# Fitting an antibody to a bacterial cupin domain

The starting design is an antibody Fv that sits mainly on the strands of a bacterial (S)-ureidoglycine aminohydrolase cupin domain-containing protein. All structures and binding outcomes here are computed, not measured.

Target: MKDVYIRKPNDKERRLLESCPIWEHEPAQWDAEYDERCETCLIIEGTAVVSGSDGQTYAFTRGDLVTFRPNMSCVWKVLEKIRKHYLFDMDTDEHSASS

Starting design: VH: EVQLVESGGGLVQPGGSLRLSCAASGFSFSFSIMNWVRQAPGKGLEWVGEINSKRHGGTTHYAESVKGRFTISRDDSKNSLYLQMNSLKTEDTAVYYCARRRKISNSPHLGPSFFYPWGQGTTVTVSS VL: DIVMTQTPLSLSVTPGQPASISCKSSQSLVDDDGNINLNWVLQKPGQSPQRLIYEGLPHESGVPDRFSGSGSGTDFTLKISRVEAEDVGVYYCMQFLEGPTFGQGTKLEIK

The predicted pose of the binder on its target:
Amino acid sequence: MKDVYIRKPNDKERRLLESCPIWEHEPAQWDAEYDERCETCLIIEGTAVVSGSDGQTYAFTRGDLVTFRPNMSCVWKVLEKIRKHYLFDMDTDEHSASS
Amino acid sequence: EVQLVESGGGLVQPGGSLRLSCAASGFSFSFSIMNWVRQAPGKGLEWVGEINSKRHGGTTHYAESVKGRFTISRDDSKNSLYLQMNSLKTEDTAVYYCARRRKISNSPHLGPSFFYPWGQGTTVTVSS
Amino acid sequence: DIVMTQTPLSLSVTPGQPASISCKSSQSLVDDDGNINLNWVLQKPGQSPQRLIYEGLPHESGVPDRFSGSGSGTDFTLKISRVEAEDVGVYYCMQFLEGPTFGQGTKLEIK
């Protein structure tokens, strides 16, 4: 299972997330730990890289819908000032779709 | 499941040495700041020291009471934490716990640190 | 070193009654981000310590709602709204602002 899922939002998801709080951060790097909640973000500005404990690196930028696995450990690196909407435990097409 | 298991405790004479081990499972050990905490018989908890992740230099910090005598190390390939105890004194008699320091970082803020999980402990007795 | 002082050191409570444990730090535990770097830890008889409450974050899974924490920069309180038999043990406050330090512990007993 991947630590981070990245795709483009559909119109419904975009509208939902645009109503959610914004978080922003200047360029920086830190160790991050996620709790039991599943965080989904819509990136509206900037670029960042997340390096997960699964040994993979995930880059995302403006326009991306990004979902972070609960309880993951990672390194966050903000390359350009990032702004993102965020929501916990959002129903996404990834969680709703059968494979 | 998230788990820490200590081993290596025993009886040792003053001036002796002992090496404790802590086996980790169920979390990203290589990302974690690992700690030793001890508890003398009938006494409270006392922090012994910490070791940072290798990505942050693997730096160690110790309580003054053990500095120069105890060494913390880690082996990320084995998910294992170690405590080498040298020049043991009777006041080092305690149950030794390993503990993982966490700091939850979900949006919108960085939270405070806490210890989770704790191991079950291993007993060290320093006596003649 | 930040000194953590707990009161009382021993507490005997009738089941169903409330309990309150105070913790005072020798300096403010508020960091530059506004987080309060105080934890409460419980050690039940014959068991290892377990995390009970950490300040400023959502409920820890498996901690009963009857436990609550409050406080400000140097003065903190752990409350148990109705004490149950399984709550016996030693309660420690501790800080993470500097090298971790613990209070002396408060032994909770049932009468």
């Amino acid at each position: 299972m991947k630590d981070v899922y990245i795709r483009k939002p559909n119109d419904k998801e975009r509208r939902l997330l645009e109503s959610c709080p914004i978080w922003e951060h200047e360029p920086a790097q830190w160790d991050a730990e996620y709790d039991e909640r599943c965080e989904t973000c819509l990136i509206i500005e900037g670029t960042a890289v997340v390096s997960g404990s699964d040994g993979q690196t995930y880059a995302f930028t403006r326009g991306d819908l990004v979902t972070f696995r609960p309880n993951m450990s990672c390194v966050w690196k903000v390359l350009e000032k990032i702004r993102k909407h965020y929501l916990f435990d959002m129903d996404t097409d990834e969680h709703s779709a059968s494979s | 499941e998230v788990q820490l298991v200590e081993s290596g405790g025993g009886l040792v004479q003053p001036g002796g040495s002992l090496r404790l081990s802590c086996a980790a499972s169920g979390f990203s050990f290589s990302f974690s700041i690992m700690n030793w905490v001890r508890q003398a018989p009938g006494k409270g908890l006392e922090w012994v020291g910490e070791i940072n992740s290798k990505r942050h230099g693997g730096t160690t910090h110790y309580a003054e009471s053990v500095k120069g005598r105890f060494t913390i190390s880690r082996d990320d390939s084995k998910n294992s934490l170690y405590l080498q105890m040298n020049s043991l004194k009777t006041e080092d008699t305690a149950v030794y716990y390993c503990a993982r320091r966490r700091k939850i970082s979900n949006s919108p803020h960085l939270g405070p640190s806490f210890f989770y999980p704790w191991g079950q402990g291993t007993t060290v007795t320093v006596s003649s | 070193d930040i000194v953590m002082t707990q009161t009382p050191l021993s507490l005997s409570v009738t089941p169903g009654q409330p309990a309150s444990i105070s913790c005072k730090s020798s300096q403010s535990l508020v960091d530059d981000d506004g987080n309060i770097n105080l934890n409460w830890v419980l050690q039940k008889p014959g068991q290892s310590p377990q995390r009970l409450i950490y300040e400023g974050l959502p409920h820890e899974s498996g901690v009963p709602d009857r436990f609550s924490g409050s406080g400000s920069g140097t003065d903190f309180t752990l409350k148990i709204s109705r004490v149950e038999a399984e709550d016996v043990g030693v309660y420690y406050c501790m800080q993470f602002l500097e090298g971790p330090t613990f209070g002396q512990g408060t032994k909770l007993e049932i009468k």

H: and L: mark the binder's heavy and light chains, target residues have no prefix, and numbering is sequential along each chain.

CDR-H1 rests against Gly52, Ser53, Ser73 and Cys74, while CDR-H2 meets Asp31. The long CDR-H3 runs beside Ala32 to Asp35 and reaches on to Trp23, Glu39, Lys84, Tyr86 and Phe88. Each design is made from, and compared with, the best design so far.

## The Ser73 patch and the CDR-H3 tip

H:Phe31 covers the patch around Ser73, H:Arg101 grazes Glu33, and H:Ser105 touches Ala32 and hydrogen-bonds to Glu33's backbone. Does a design with H:Phe31Leu, H:Arg101Lys and H:Ser105Gly bind more tightly than the start?

No, it is predicted to bind less tightly, and no reliable pose emerges. Leucine may cover too little of the patch, and glycine may slacken the loop.

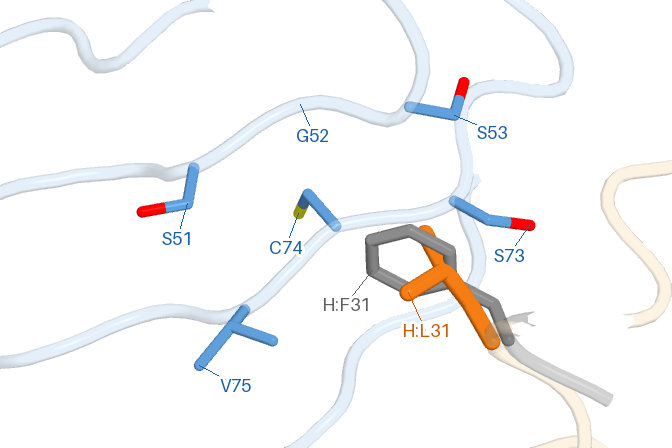
H:Phe31Leu beside Ser53, Ser73 and Cys74, with the old side chain gray, the new one orange and target residues blue. These views use one predicted model apiece and draw its polar contacts as dashes; some don't hold up in repeat predictions, and the text doesn't count them.

H:Ser28 hydrogen-bonds to Ser53. How does H:Ser28Ala affect recognition, together with H:Phe31Trp on the Ser73 patch and H:Ser105Phe beside Ala32?

Predicted recognition improves, and all three swaps carry forward. Alanine gives up the hydrogen bond, but tryptophan extends to Val75, and phenylalanine reaches Trp23 and Trp30 while keeping the backbone pairing with Glu33. Broader aromatic packing probably helps.

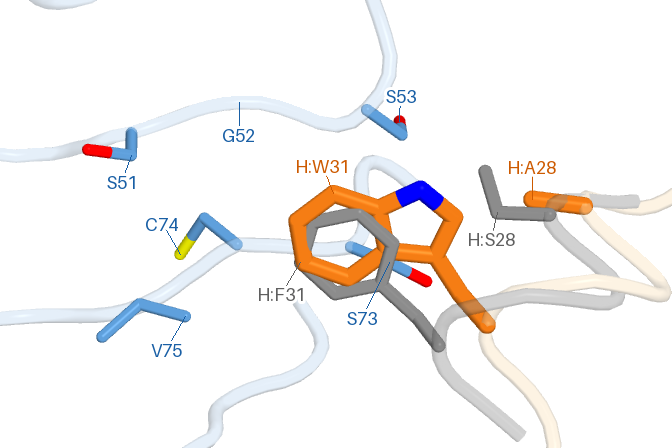
H:Phe31Trp and H:Ser28Ala near Ser53, Ser73 and Val75.

H:Arg102 forms a salt bridge with Glu33, H:Ser107 hydrogen-bonds to Glu39 and Lys84, and H:Pro108 rests on Tyr86. What do H:Arg102Asn, H:Ser107Thr and H:Pro108Trp do to the interaction?

They greatly loosen the modelled interaction, leaving the pose uncertain. Losing the charge pair could be responsible, as could reshaping the tip.

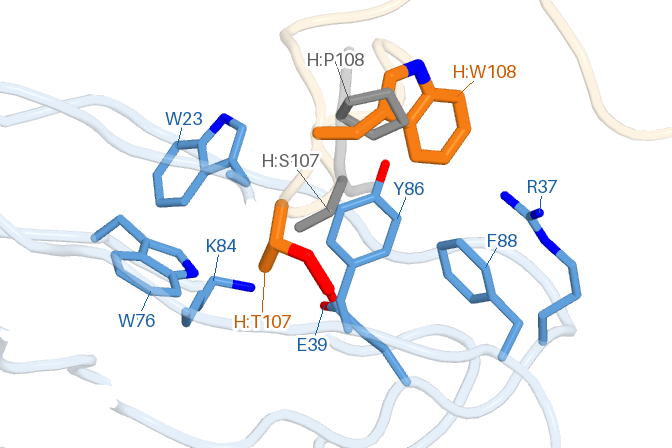
H:Ser107Thr and H:Pro108Trp among Trp23, Glu39, Lys84 and Tyr86.

H:Phe105 lies against Trp23, Trp30 and Ala32, and H:Asn106 against Tyr34 and Phe88. Do H:Phe105Leu and H:Asn106Lys give tighter binding?

No, predicted binding is weaker. Without a dependable structure, one can only suggest that leucine offers less packing surface, or that lysine's long, charged side chain fits poorly beside the rings.

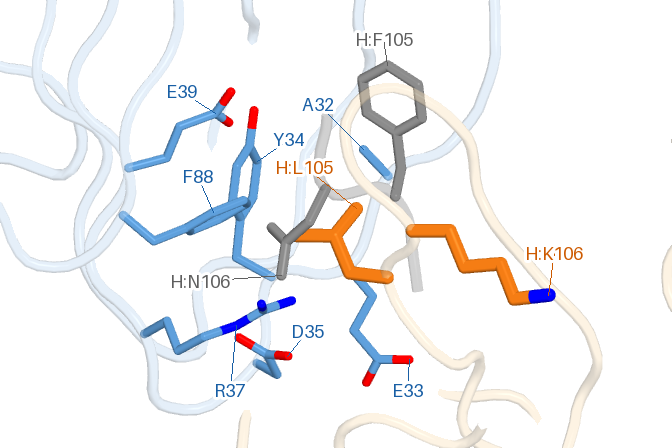
H:Phe105Leu and H:Asn106Lys near Ala32, Tyr34 and Phe88.

H:Ser107 touches Trp23 and Tyr86 as well as Glu39 and Lys84, and L:Glu60 leans on Arg37. How does recognition respond to H:Ser107Tyr and L:Glu60Ser?

It improves in the prediction, making this the best design so far. Tyrosine still hydrogen-bonds to Glu39 and Lys84 and also meets Phe88, so its ring and hydroxyl seem to suit this aromatic yet polar site. L:Ser60 makes no lasting contact, and H:Phe105 lets go of Trp30, Ala32 and Glu33.

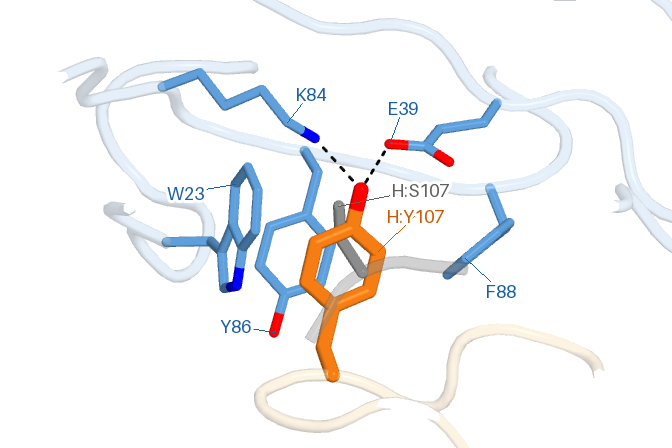
H:Ser107Tyr among Trp23, Glu39, Lys84, Tyr86 and Phe88.

## Around the acidic stretch, Asp31 to Asp35

H:Arg102 holds Glu33 and the backbone of Tyr34, while H:Lys103 only brushes Glu33. What happens to the interaction with H:Arg102Tyr and H:Lys103Tyr?

It is predicted to loosen sharply, and the binder cannot be placed with confidence. Removing two positive charges beside an acidic stretch is a likely cause.

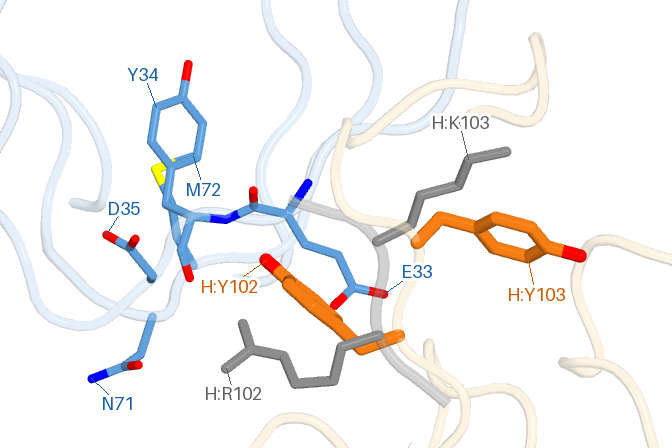
H:Arg102Tyr and H:Lys103Tyr laid onto the earlier pose, near Glu33, Tyr34 and Asn71.

H:Trp31 spans the Ser73 patch, H:Arg100 makes its own salt bridge to Glu33, and H:Lys103 skims that residue. Do H:Trp31Gly, H:Arg100His and H:Lys103Tyr tighten binding?

No, computed binding is far weaker, with no settled pose. Glycine has no side chain to cover the patch and histidine is mostly neutral, so packing and charge pairing may both suffer.

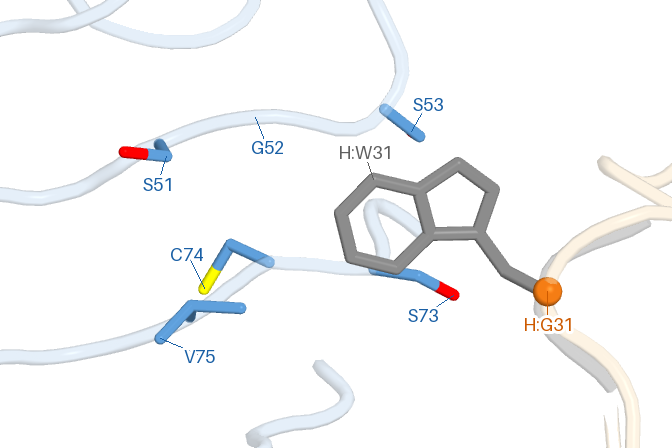
H:Trp31Gly laid onto the earlier pose, facing Ser53, Ser73 and Val75.

H:Arg55 now just grazes Asp31 and Val75, H:Arg102 pairs with Glu33, and H:Ile104 lies along Glu33 to Asp35. How do H:Arg55Asp, H:Arg102Glu and H:Ile104Glu affect recognition?

Predicted recognition suffers badly. The new contacts are unknown, but the added carboxylates probably repel the target's own.

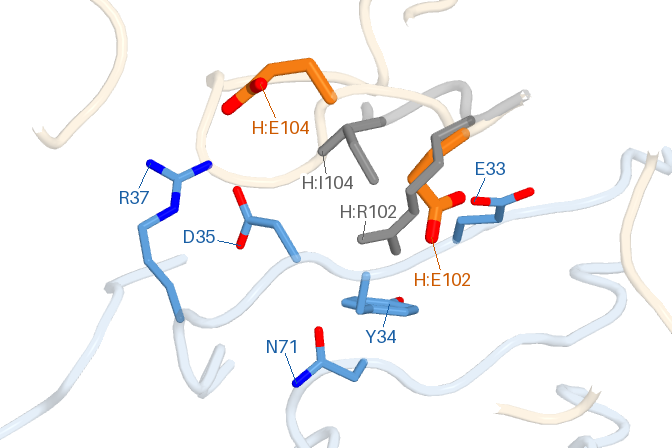
H:Arg102Glu and H:Ile104Glu laid onto the earlier pose, beside Glu33, Tyr34 and Asp35.

H:His56 hydrogen-bonds to Asp31, which H:Arg55 touches lightly. What do H:Arg55Val and H:His56Tyr do to the interaction?

They loosen it greatly in the prediction, and no trustworthy pose remains. Valine cannot offer Asp31 a polar side chain, and tyrosine may be too long to reproduce histidine's bond.

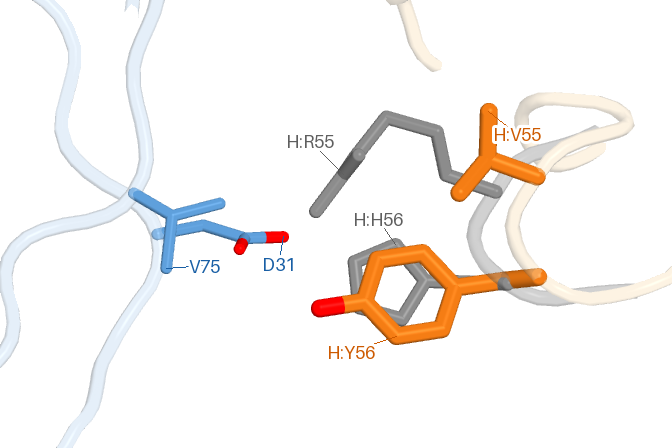
H:His56Tyr and H:Arg55Val laid onto the earlier pose, by Asp31 and Val75.

H:Ile104 covers Glu33 to Asp35, whereas H:Arg101 hardly reaches Glu33. Is binding tighter with H:Arg101Lys and H:Ile104Asn?

No, it is predicted to be much weaker. Lysine keeps the charge and the glancing contact, but asparagine loses hold of the target, and H:Pro108 loses a backbone hydrogen bond to Trp23. The missing isoleucine packing is the likelier cause.

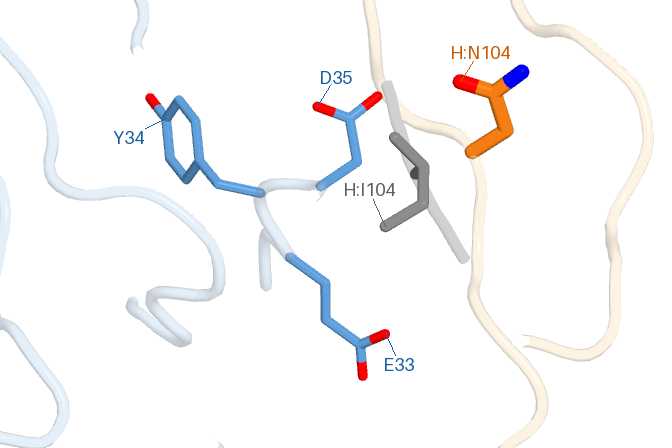
H:Ile104Asn beside Glu33, Tyr34 and Asp35.

With H:Trp31 on the Ser73 patch, H:Arg100 paired to Glu33 and H:Phe105 against Trp23, how do H:Trp31Arg, H:Arg100Gly and H:Phe105Leu change recognition?

Modelled recognition suffers severely, and the pose is unresolved. Two aromatic rings and a salt-bridging arginine go at once, and any of them could matter.

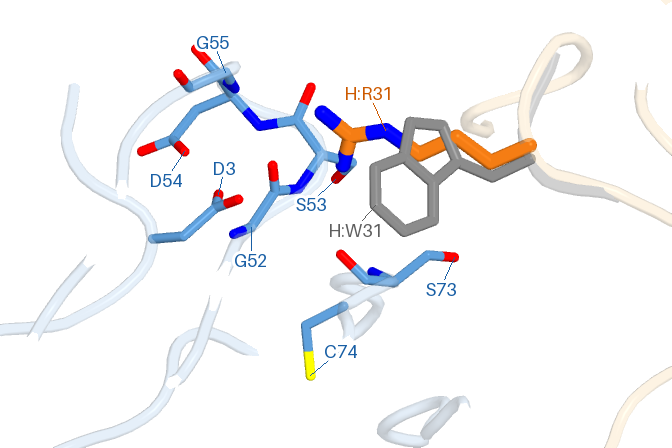
H:Trp31Arg laid onto the earlier pose, near Ser53, Asp54 and Ser73.

H:Trp31 reaches both Gly52 and Val75 across its patch, and H:Arg101 brushes Glu33. What do H:Trp31Met and H:Arg101His do to the interaction?

They are expected to loosen it. Methionine keeps Ser53, Ser73 and Cys74 but misses Gly52 and Val75, and histidine finds no stable partner. A flexible chain probably covers this surface less well than a broad ring.

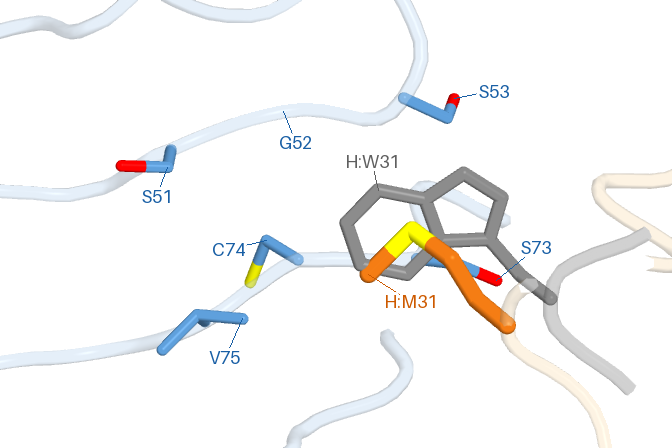
H:Trp31Met facing Gly52, Ser53, Ser73, Cys74 and Val75.

## The Arg37 edge

H:Arg101 skims Glu33, H:Tyr107 bonds to Glu39 and Lys84, and H:Pro108's backbone bonds to Trp23. Do H:Arg101Leu, H:Tyr107Ser and H:Pro108Asp give tighter binding?

Yes, predicted binding is tighter, and all three swaps are kept. Leucine has no regular target contact, while the restored serine holds Glu39 and Lys84. Aspartate forms a salt bridge with Arg37 and nestles against Tyr86 and Phe88. H:Phe105 trades Trp23 for Ala32 and its backbone pairing with Glu33, and H:Arg102 gains a hydrogen bond to Asn71. The new charge pair plausibly contributes, though no swap is tested alone.

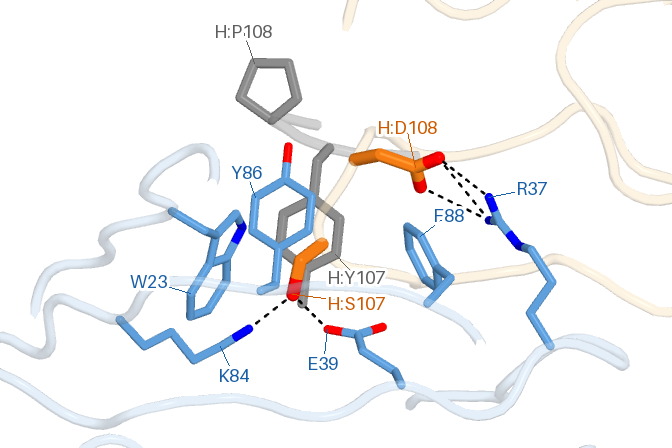
H:Tyr107Ser and H:Pro108Asp among Arg37, Glu39, Lys84 and Tyr86.

H:Phe105 sits on Ala32, and both H:Asp108 and L:Pro58 engage Arg37. How does recognition fare with H:Phe105Tyr, H:Asp108Asn and L:Pro58Val?

It is predicted to suffer. Tyrosine adds contact with Trp30, but asparagine reduces the salt bridge to a hydrogen bond, valine leaves Arg37, and L:Arg51 loses a salt bridge with Glu36. A poorer grip on this target loop seems to outweigh the added packing.

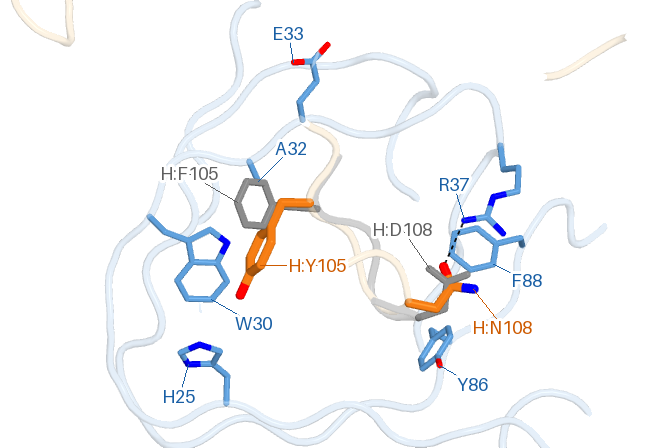
H:Phe105Tyr and H:Asp108Asn near Trp30, Ala32, Arg37 and Tyr86.

## From Asp31 across to Phe88

H:Ala28 grazes Ser53, and in the best design so far H:Arg55 forms a salt bridge with Asp31. What do H:Ala28Ser and H:Arg55Tyr do to the interaction?

The computed interaction becomes far looser. Serine does not recover its original hydrogen bond, and tyrosine finds no lasting contact, which points to the lost salt bridge.

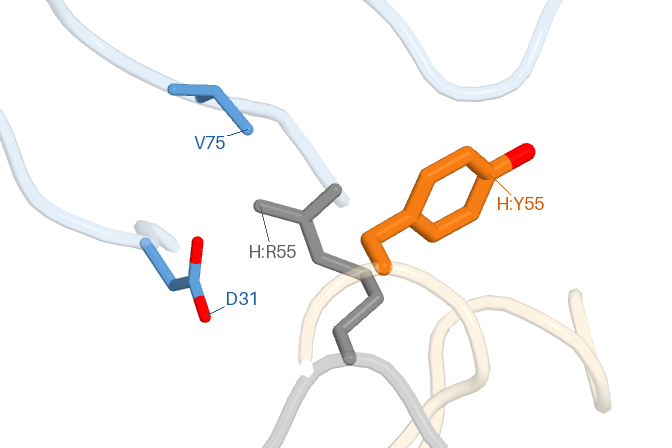
H:Arg55Tyr by Asp31 and Val75.

H:Arg55 pairs with Asp31, and H:Arg100 and H:Arg102 with Glu33. Does a design with H:Arg55Gly, H:Arg100Glu and H:Arg102Leu bind more tightly?

No, far less tightly in the prediction, with no convincing pose. All three bridging arginines are gone, and the new glutamate probably repels Glu33.

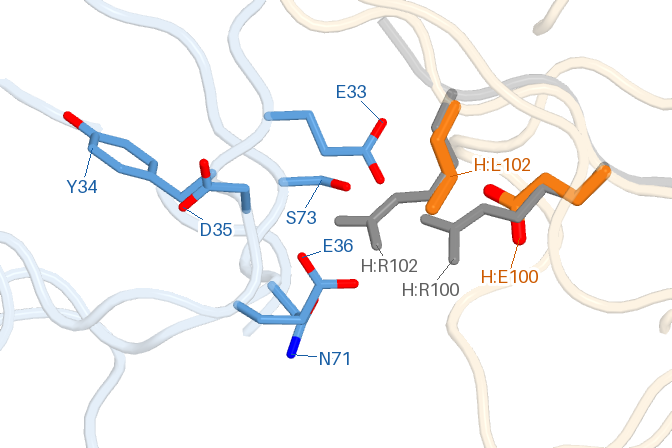
H:Arg102Leu and H:Arg100Glu laid onto the earlier pose, near Glu33, Tyr34 and Asn71.

H:Trp31 covers the Ser73 patch, H:Arg102 links Glu33, Tyr34 and Asn71, and L:Ser60 brushes Glu36. What effect do H:Trp31Gln, H:Arg102Thr and L:Ser60His have on recognition?

Predicted recognition falls steeply. Glutamine keeps only Val75, threonine touches Glu33 without arginine's polar bonds, and histidine still only brushes Glu36. The bonds from H:His56 to Asp31 and L:Arg51 to Glu36 also vanish. The heavy-chain swaps are the likelier culprits.

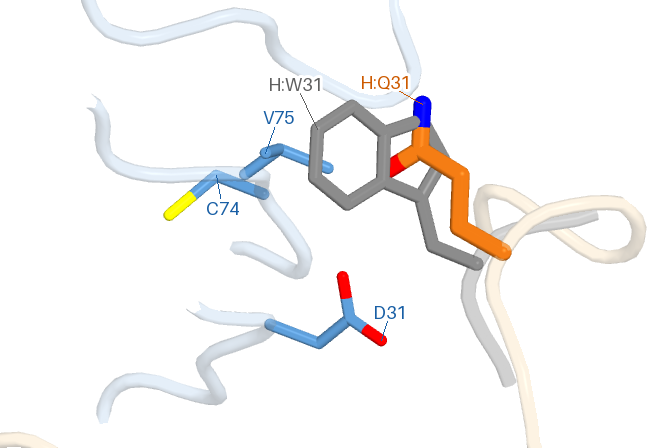
H:Trp31Gln near Asp31, Cys74 and Val75, with the old binder laid onto the new pose.

H:Asn106 rests against Tyr34 and Phe88 and hydrogen-bonds to Glu39 and Asp35's backbone, while H:Leu110 has no consistent target contact. What do H:Asn106Thr and H:Leu110Arg do to the interaction?

They are predicted to tighten it, and both are kept. Threonine retains the packing without the hydrogen bonds, and arginine gains no steady partner, so the contacts do not explain the gain. Longer-range attraction to the acidic surface is one possibility.

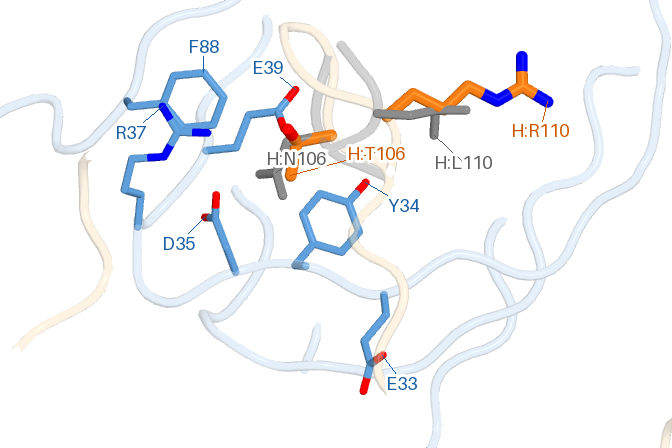
H:Asn106Thr and H:Leu110Arg with Tyr34, Asp35, Glu39 and Phe88.

## The whole interface

This last design is the best overall, with far better predicted binding than the start and a confidently modelled interface. It carries H:Ser28Ala, H:Phe31Trp, H:Arg101Leu, H:Ser105Phe, H:Asn106Thr, H:Pro108Asp, H:Leu110Arg and L:Glu60Ser.

Final design: VH: EVQLVESGGGLVQPGGSLRLSCAASGFAFSWSIMNWVRQAPGKGLEWVGEINSKRHGGTTHYAESVKGRFTISRDDSKNSLYLQMNSLKTEDTAVYYCARLRKIFTSDHRGPSFFYPWGQGTTVTVSS VL: DIVMTQTPLSLSVTPGQPASISCKSSQSLVDDDGNINLNWVLQKPGQSPQRLIYEGLPHSSGVPDRFSGSGSGTDFTLKISRVEAEDVGVYYCMQFLEGPTFGQGTKLEIK

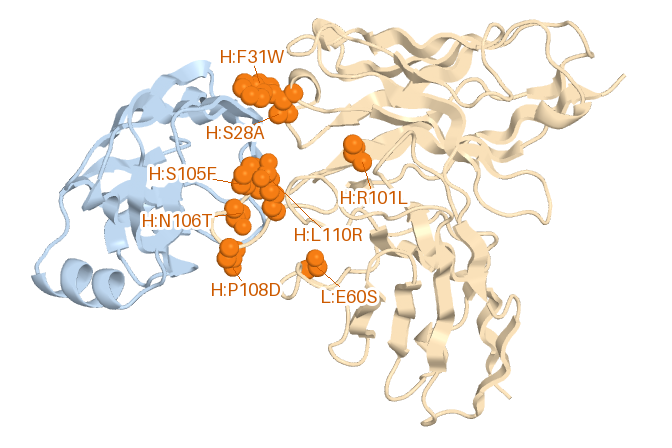
The final complex, with the target pale blue, the binder pale orange and side chains that differ from the start as orange spheres.

Because the swaps come in groups, each position's preference is an inference. The predictions favor complementary charges: H:Arg100 and H:Arg102 at Glu33, H:Asp108 at Arg37, and H:Arg55 near Asp31, where its salt bridge comes and goes and H:His56 supplies a hydrogen bond.

For packing, they favor a broad tryptophan at H:31, hydrophobic isoleucine at H:104, phenylalanine at H:105 and a compact side chain at H:106. At H:107, either serine or tyrosine can hydrogen-bond to Glu39 and Lys84.

They disfavor shrinking H:31, making H:104 polar, replacing the arginines that pair with Asp31 and Glu33, and setting negative charges against the stretch from Asp31 to Asp35.